Researcher: The target is an antibiotic biosynthesis monooxygenase from Pseudomonas, or possibly one domain of it, and the binder is a 64-residue miniprotein.

Target: MTIEQHLSCRARPGHEVATGTLLRRLAQVTRRAPGCLGCHLQAPSEATGAWRLTGLWISPEALWAASERPSPWLDELLREHCMTLRASTATLSRDARPAA

Starting binder: MKDPRARFRKARAGGRIVMTVTLTLPAGLSEAEREAVRRVLRRNIDEFPSSVKSLVERARLRRR

Predicted starting complex, target first:
Amino acid sequence: MTIEQHLSCRARPGHEVATGTLLRRLAQVTRRAPGCLGCHLQAPSEATGAWRLTGLWISPEALWAASERPSPWLDELLREHCMTLRASTATLSRDARPAA
Amino acid sequence: MKDPRARFRKARAGGRIVMTVTLTLPAGLSEAEREAVRRVLRRNIDEFPSSVKSLVERARLRRR
């Protein structure tokens, strides 16, 4: 069962660059995690005001295993740079592709 | 230092389940507080039903 996870991080004022650096590293590592089908990082826009990390996973078990591994980048985000953290997990019903 | 506040929201639309948690984080979280945040994030995943797989397994085990 394919799972989509969104992680939205609003940086503290003045911490935007540091937050971006850590999130880029987190995205890079996440892309290589077992069971990750893709991981995309979006910088804040005028509409969002928050960084958004979107991961696509082959199963909930794969996402869980990745969440159990130590992450010094996430740890530092939580310690110092992140003001608001929002996590959403959703099922994807993408079993059937449209025929060309 | 205040504990991180978590809000959980569960929504269902067209058989799709969305679990959302929102955390407001004070500056300078201790190691224990960061661990608590990580547990909340993992709980968001754990609440997600692997239920199709579990339902199939339960049905097979209940079959005599």

Where is the site?

Modeller: It spans the strand near the target's C-terminus, the helices preceding that strand, and the N-terminus. All structures here are computed, and every change in binding is a prediction model's judgement of the interface, with nothing measured. The starting binder has no reliable placement on the target, so we begin without trustworthy contacts.

Researcher: Then that is our working design. Take L23T, in the binder's strand. True or false: it strengthens predicted binding.

Modeller: False; predicted binding gets weaker, and the placement stays uncertain. Threonine is smaller and more polar than leucine, so it may support the binder's fold less well, though no contacts confirm that.

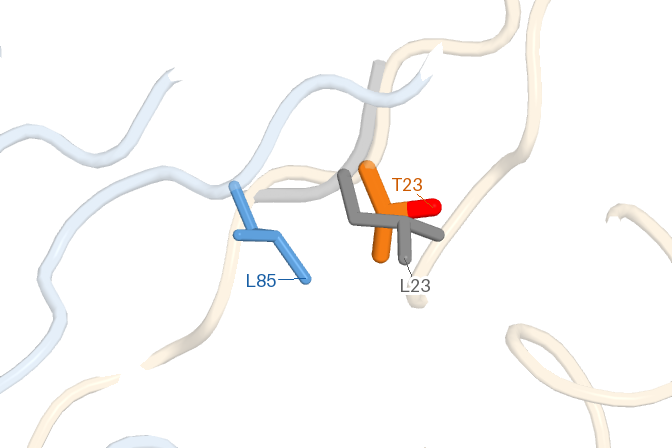
L23T near target L85, with the old side chain in gray, the new one in orange and target residues in blue. In every panel, a dashed line is a polar contact in that particular model; only those that persist from model to model count as bonds in the text.

Researcher: Is S50E, in the binder's second helix, an upgrade? The serine has no known partner.

Modeller: No, the prediction is more of a sidegrade. The added negative charge does not settle the binder anywhere.

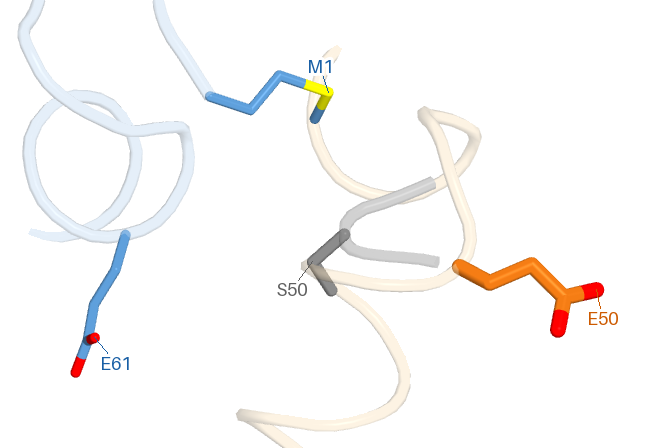
S50E with target M1 and E61.

Researcher: Would M19L, at a strand position with no established contact, help or hurt?

Modeller: Neither, really, in the model. The leucine shows a backbone-to-backbone hydrogen bond with target T89, but that brings no clear gain, and the substitution is not kept.

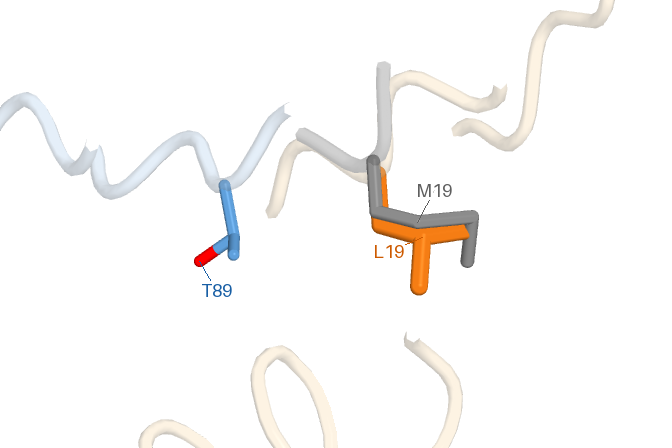
M19L with target T89.

Researcher: R16 sits in the loop before the binder's strand, also without a known partner. True or false: R16L improves the interaction.

Modeller: False; predicted binding is essentially unchanged. Trading a positive charge for a hydrophobic side chain leaves the placement unresolved.

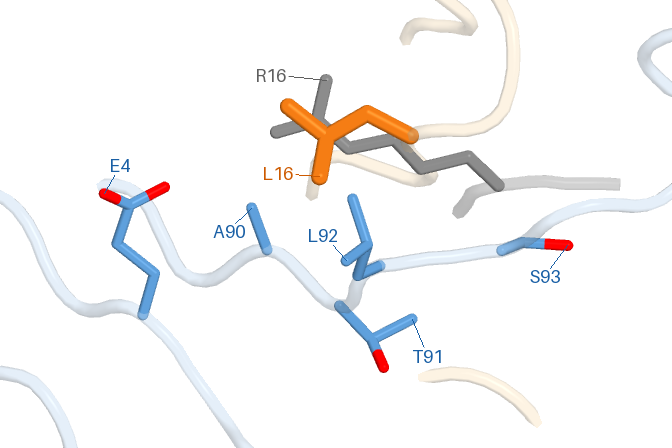
R16L with target E4, A90, T91, L92 and S93.

Researcher: Back to the strand's L23. Is L23K an upgrade?

Modeller: No, a predicted downgrade, again without a dependable pose. Both polar replacements fare worse, which suggests this position prefers a hydrophobic side chain.

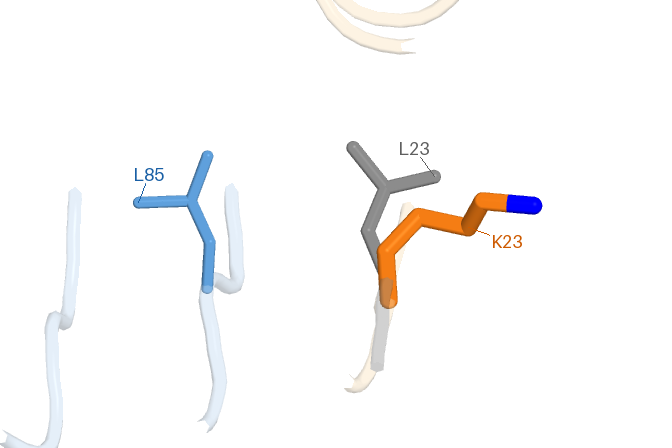
L23K with target L85.

Researcher: Its strand neighbour T24 has no established contact either. Would T24L help or hurt?

Modeller: Neither, by the prediction. A larger, greasier side chain here gives the binder no definite place to sit.

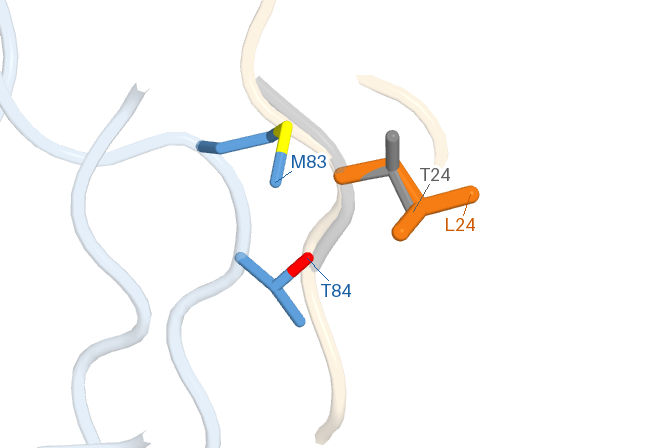
T24L with target M83 and T84.

Researcher: L29 lies in the loop after the binder's strand, with no assigned partner. True or false: L29M strengthens binding.

Modeller: False; computed binding stays about level. Methionine is a flexible hydrophobic residue of similar size, and the docking remains uncertain.

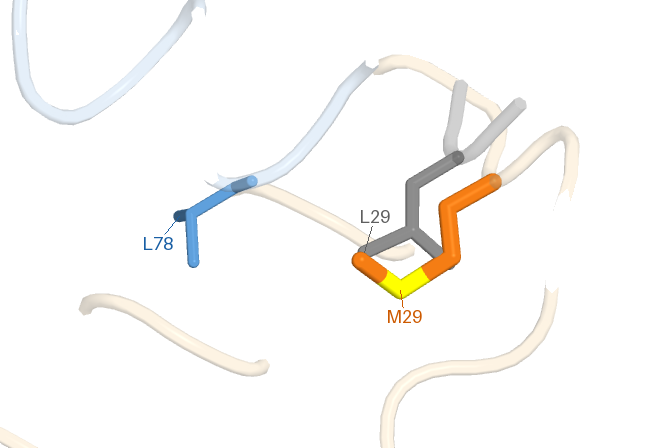
L29M with target L78.

Researcher: Is A27G, in the same loop and equally unplaced, an upgrade?

Modeller: No, a sidegrade in the model. Glycine allows more backbone freedom, but no convincing pose follows.

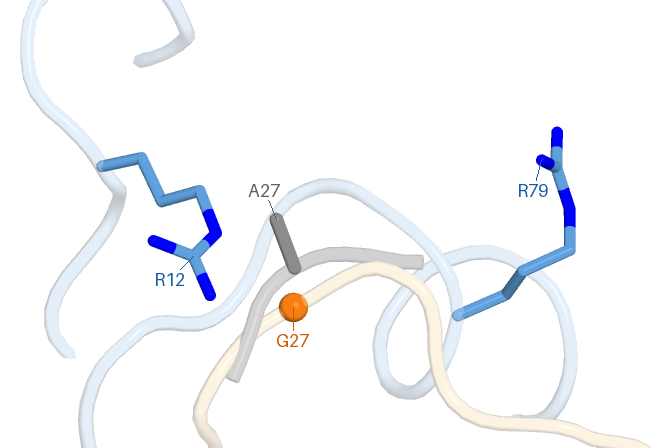
A27G with target R12 and R79.

Researcher: P49, in the binder's second helix, has no known contact. Would P49R help or hurt?

Modeller: It is predicted to hurt. The variant has no trustworthy placement, so contacts cannot tell us why.

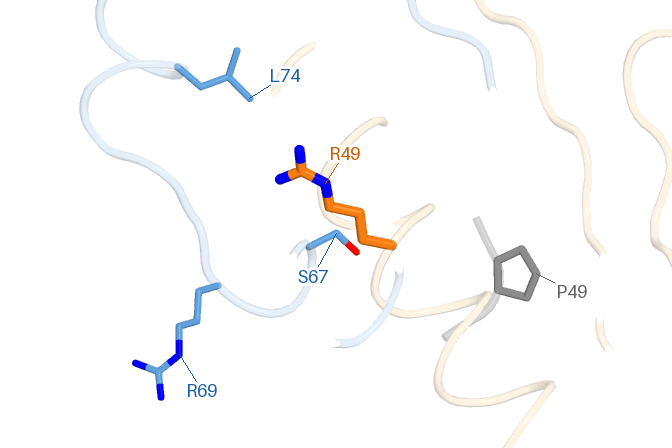
P49R with target S67, R69 and L74, the old binder overlaid on the new pose.

Researcher: K53 is a turn further along, also without a partner. True or false: K53R strengthens binding.

Modeller: False; the prediction hardly moves. The charge is preserved, and the position on the target is still undetermined.

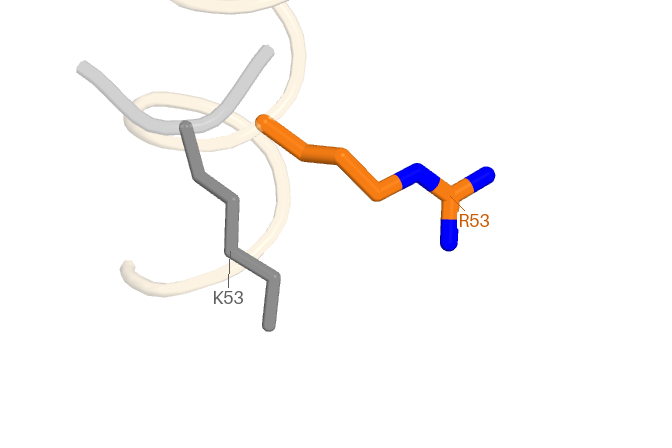
K53R, the old binder overlaid on the new pose, with no target residue close enough to draw.

Researcher: Returning to T24 in the strand, is T24S an upgrade?

Modeller: No, a predicted sidegrade, with the pose still unsettled. Neither enlarging nor shrinking this side chain matters much in the starting binder.

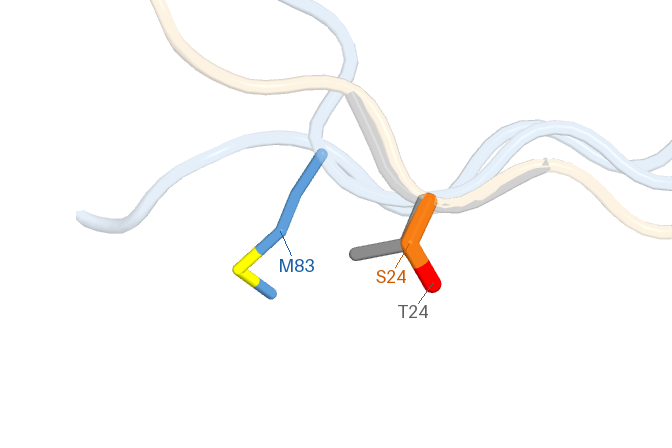
T24S with target M83.

Researcher: Would M19K, replacing the strand's unplaced methionine with a charge, help or hurt?

Modeller: Help, according to the model, and it becomes the working design. K19 forms a backbone-to-backbone hydrogen bond with target T89. Leucine makes that same bond without a gain, so the bond alone does not explain the result. Perhaps lysine suits an exposed face of the strand and favours one alignment, but that is conjecture.

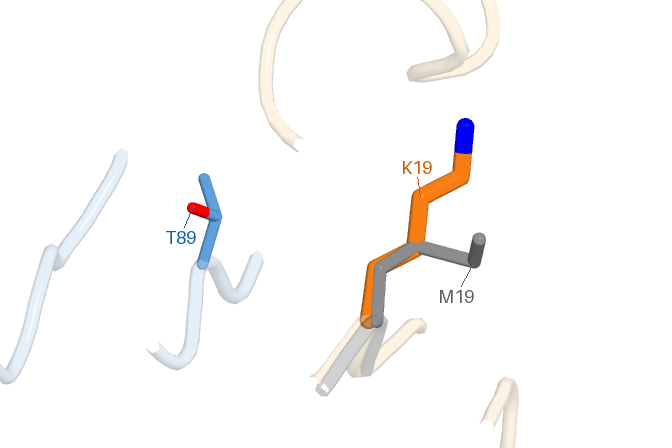
M19K with target T89.

Researcher: In this working design, the binder's loop residue L29 grazes target L78 and R79. True or false: L29F strengthens binding.

Modeller: False; predicted binding weakens, and the placement becomes unreliable again. A rigid aromatic ring may be too bulky here. Methionine's neutral result is compatible with that, though it comes from the starting binder.

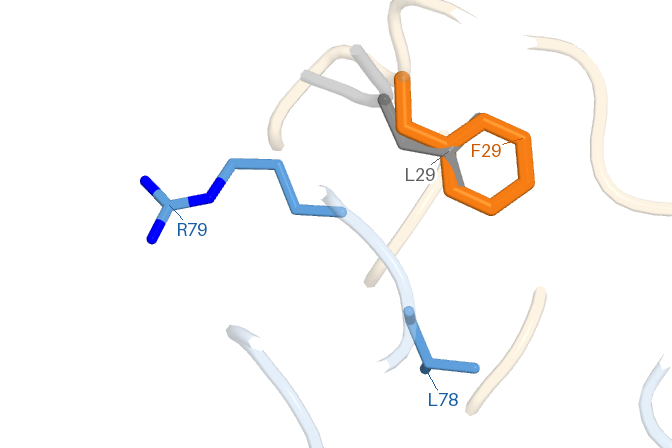
L29F with target L78 and R79.

Researcher: E57, in the binder's second helix, lightly brushes target E61. Is E57K an upgrade?

Modeller: No, more of a sidegrade in the prediction. The lysine rests against target W64. Removing an acid near an acid sounds useful, but the original contact is marginal, which may be why it matters little. It is not kept.

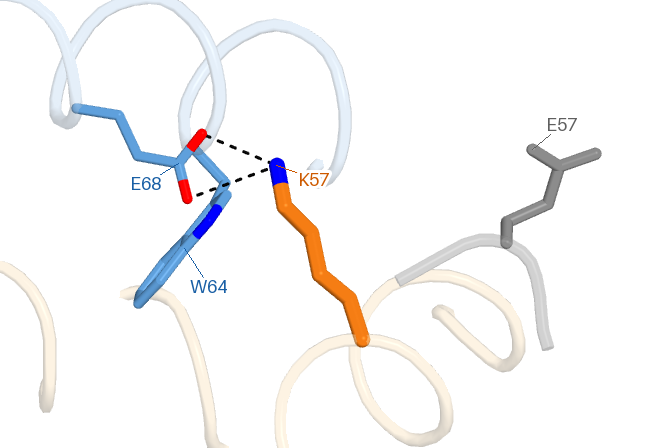
E57K with target W64 and E68, the old binder overlaid on the new pose.

Researcher: Binder P49 now just reaches target M1. With K19 present, would P49R help or hurt?

Modeller: Help, by a large predicted margin, and it joins the working design. R49 lies against target P60 and W64. Elsewhere, binder R42 gains a hydrogen bond to target S67 and a salt bridge with target E68, and binder T20 settles against target S88. Binder N44 loses its hydrogen bond to target T89.

Arginine's long chain and flat tip suit a tryptophan surface, and removing proline may let the helix sit differently. Yet the same substitution is unfavourable with methionine at 19, so its benefit depends on the background. Plausibly, the strand must be positioned before the helix can use this patch.

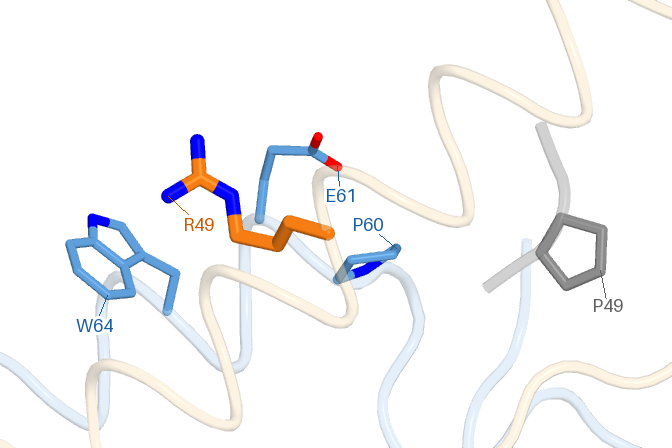
P49R with target P60, E61 and W64, the old binder overlaid on the new pose.

Researcher: The binder's helical K53 now makes glancing contact with target E61. True or false: K53R strengthens binding here.

Modeller: False; predicted binding is essentially unchanged, as before. R53 forms a salt bridge with target E61, but such a pair probably gains little if water competes for both charges. Lysine stays.

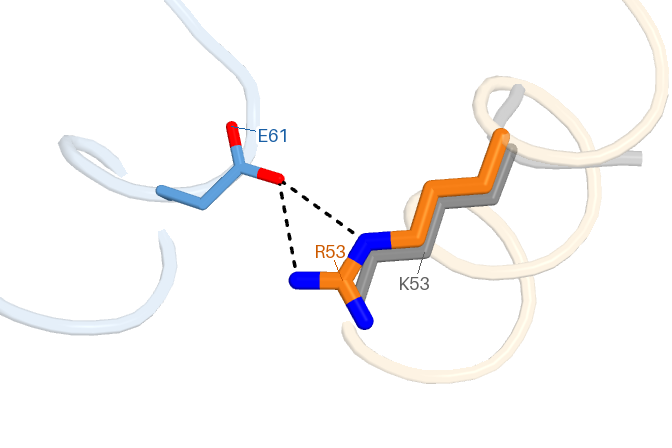
K53R with target E61.

Researcher: I17, in the binder's strand, hydrogen-bonds through its backbone to target T91. Is I17V an upgrade?

Modeller: No, a computed sidegrade, so isoleucine stays. Valine retains the same bonding to target T91. Both are branched residues suited to strands, and the main chain appears to do the work.

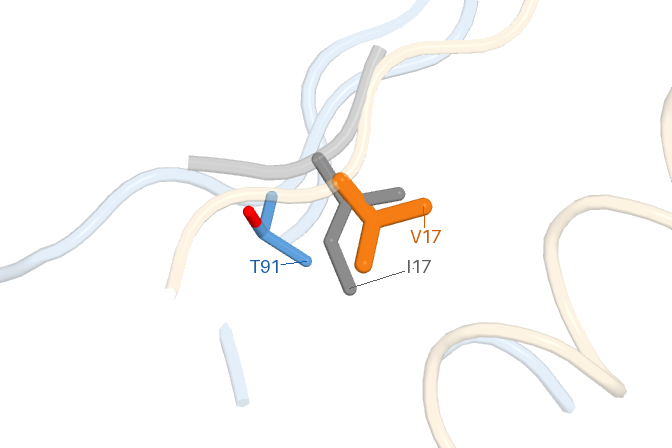
I17V with target T91.

Researcher: V37, in the binder's second helix, nestles against target L78. Would V37A help or hurt?

Modeller: Hurt, and severely in the prediction. Alanine keeps no steady contact with the target. Binder G28 also loses its backbone hydrogen bond with target R79, binder R34 its salt bridge with target D75, and binder R42 its hydrogen bond to the backbone of target S67. Valine likely acts as a hydrophobic support that holds the helix and neighbouring loop in position.

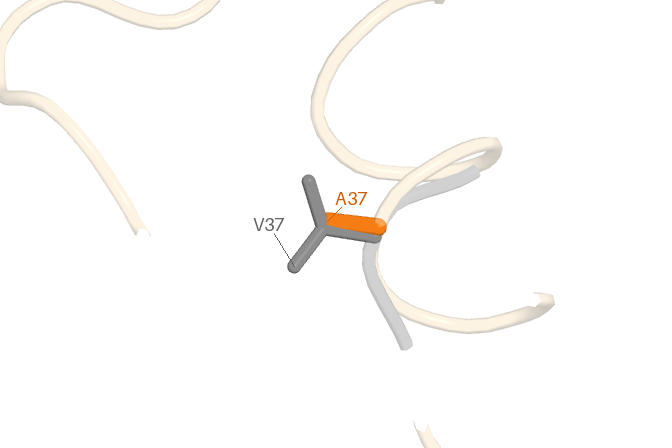
V37A, the old binder overlaid on the new pose, with no target residue close enough to draw.

Researcher: Which design comes out best overall?

Modeller: The one carrying M19K and P49R. Its interface is confidently modelled, and its predicted binding is far better than the starting binder's.

Final binder: MKDPRARFRKARAGGRIVKTVTLTLPAGLSEAEREAVRRVLRRNIDEFRSSVKSLVERARLRRR

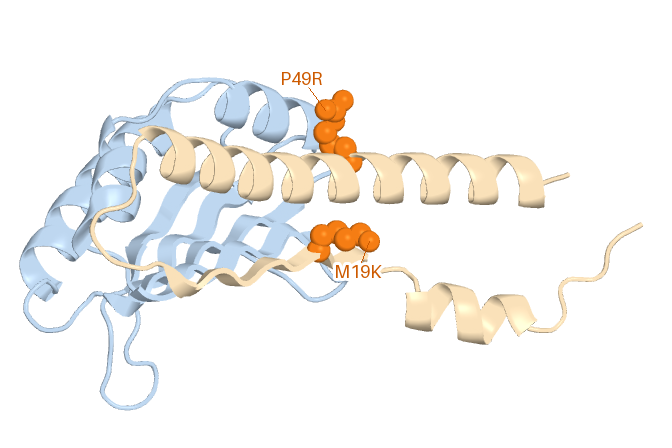
The final complex, with the target pale blue, the binder pale orange and the side chains changed by M19K and P49R as orange spheres.

Researcher: What does this target want from a binder?

Modeller: The predictions favour a strand paired with the target's strand, plus a helix covering the adjacent surface. Binder residues 17, 19, 21, 23 and 25 make backbone hydrogen bonds with target T91, T89, A87, L85 and M83, respectively, and binder G28 and L29 bond to the backbone of target R79. Side chains still matter along the strand: lysine is favoured at 19 and leucine at 23, while isoleucine and valine both serve at 17.

On the binder's helix, the model favours valine at 37 against target L78 and, with K19 in place, arginine at 49 against target P60 and W64. Hydrophobic binder residues L41, I45 and F48 cover target L85, L63 and W64, and the patch around I3 and P60, respectively. Binder arginines meet the target's acids: R16 with E4, R34 and R38 with D75, and R42 with E68. Those hydrophobic contacts and charge pairs come from the final model, with no substitution testing them in that pose.

The predictions argue against shrinking binder V37 to alanine, putting polar residues at 23, or placing phenylalanine at 29. They also caution against expecting an extra salt bridge to guarantee a gain, or dismissing a substitution judged only before the binder has a settled pose.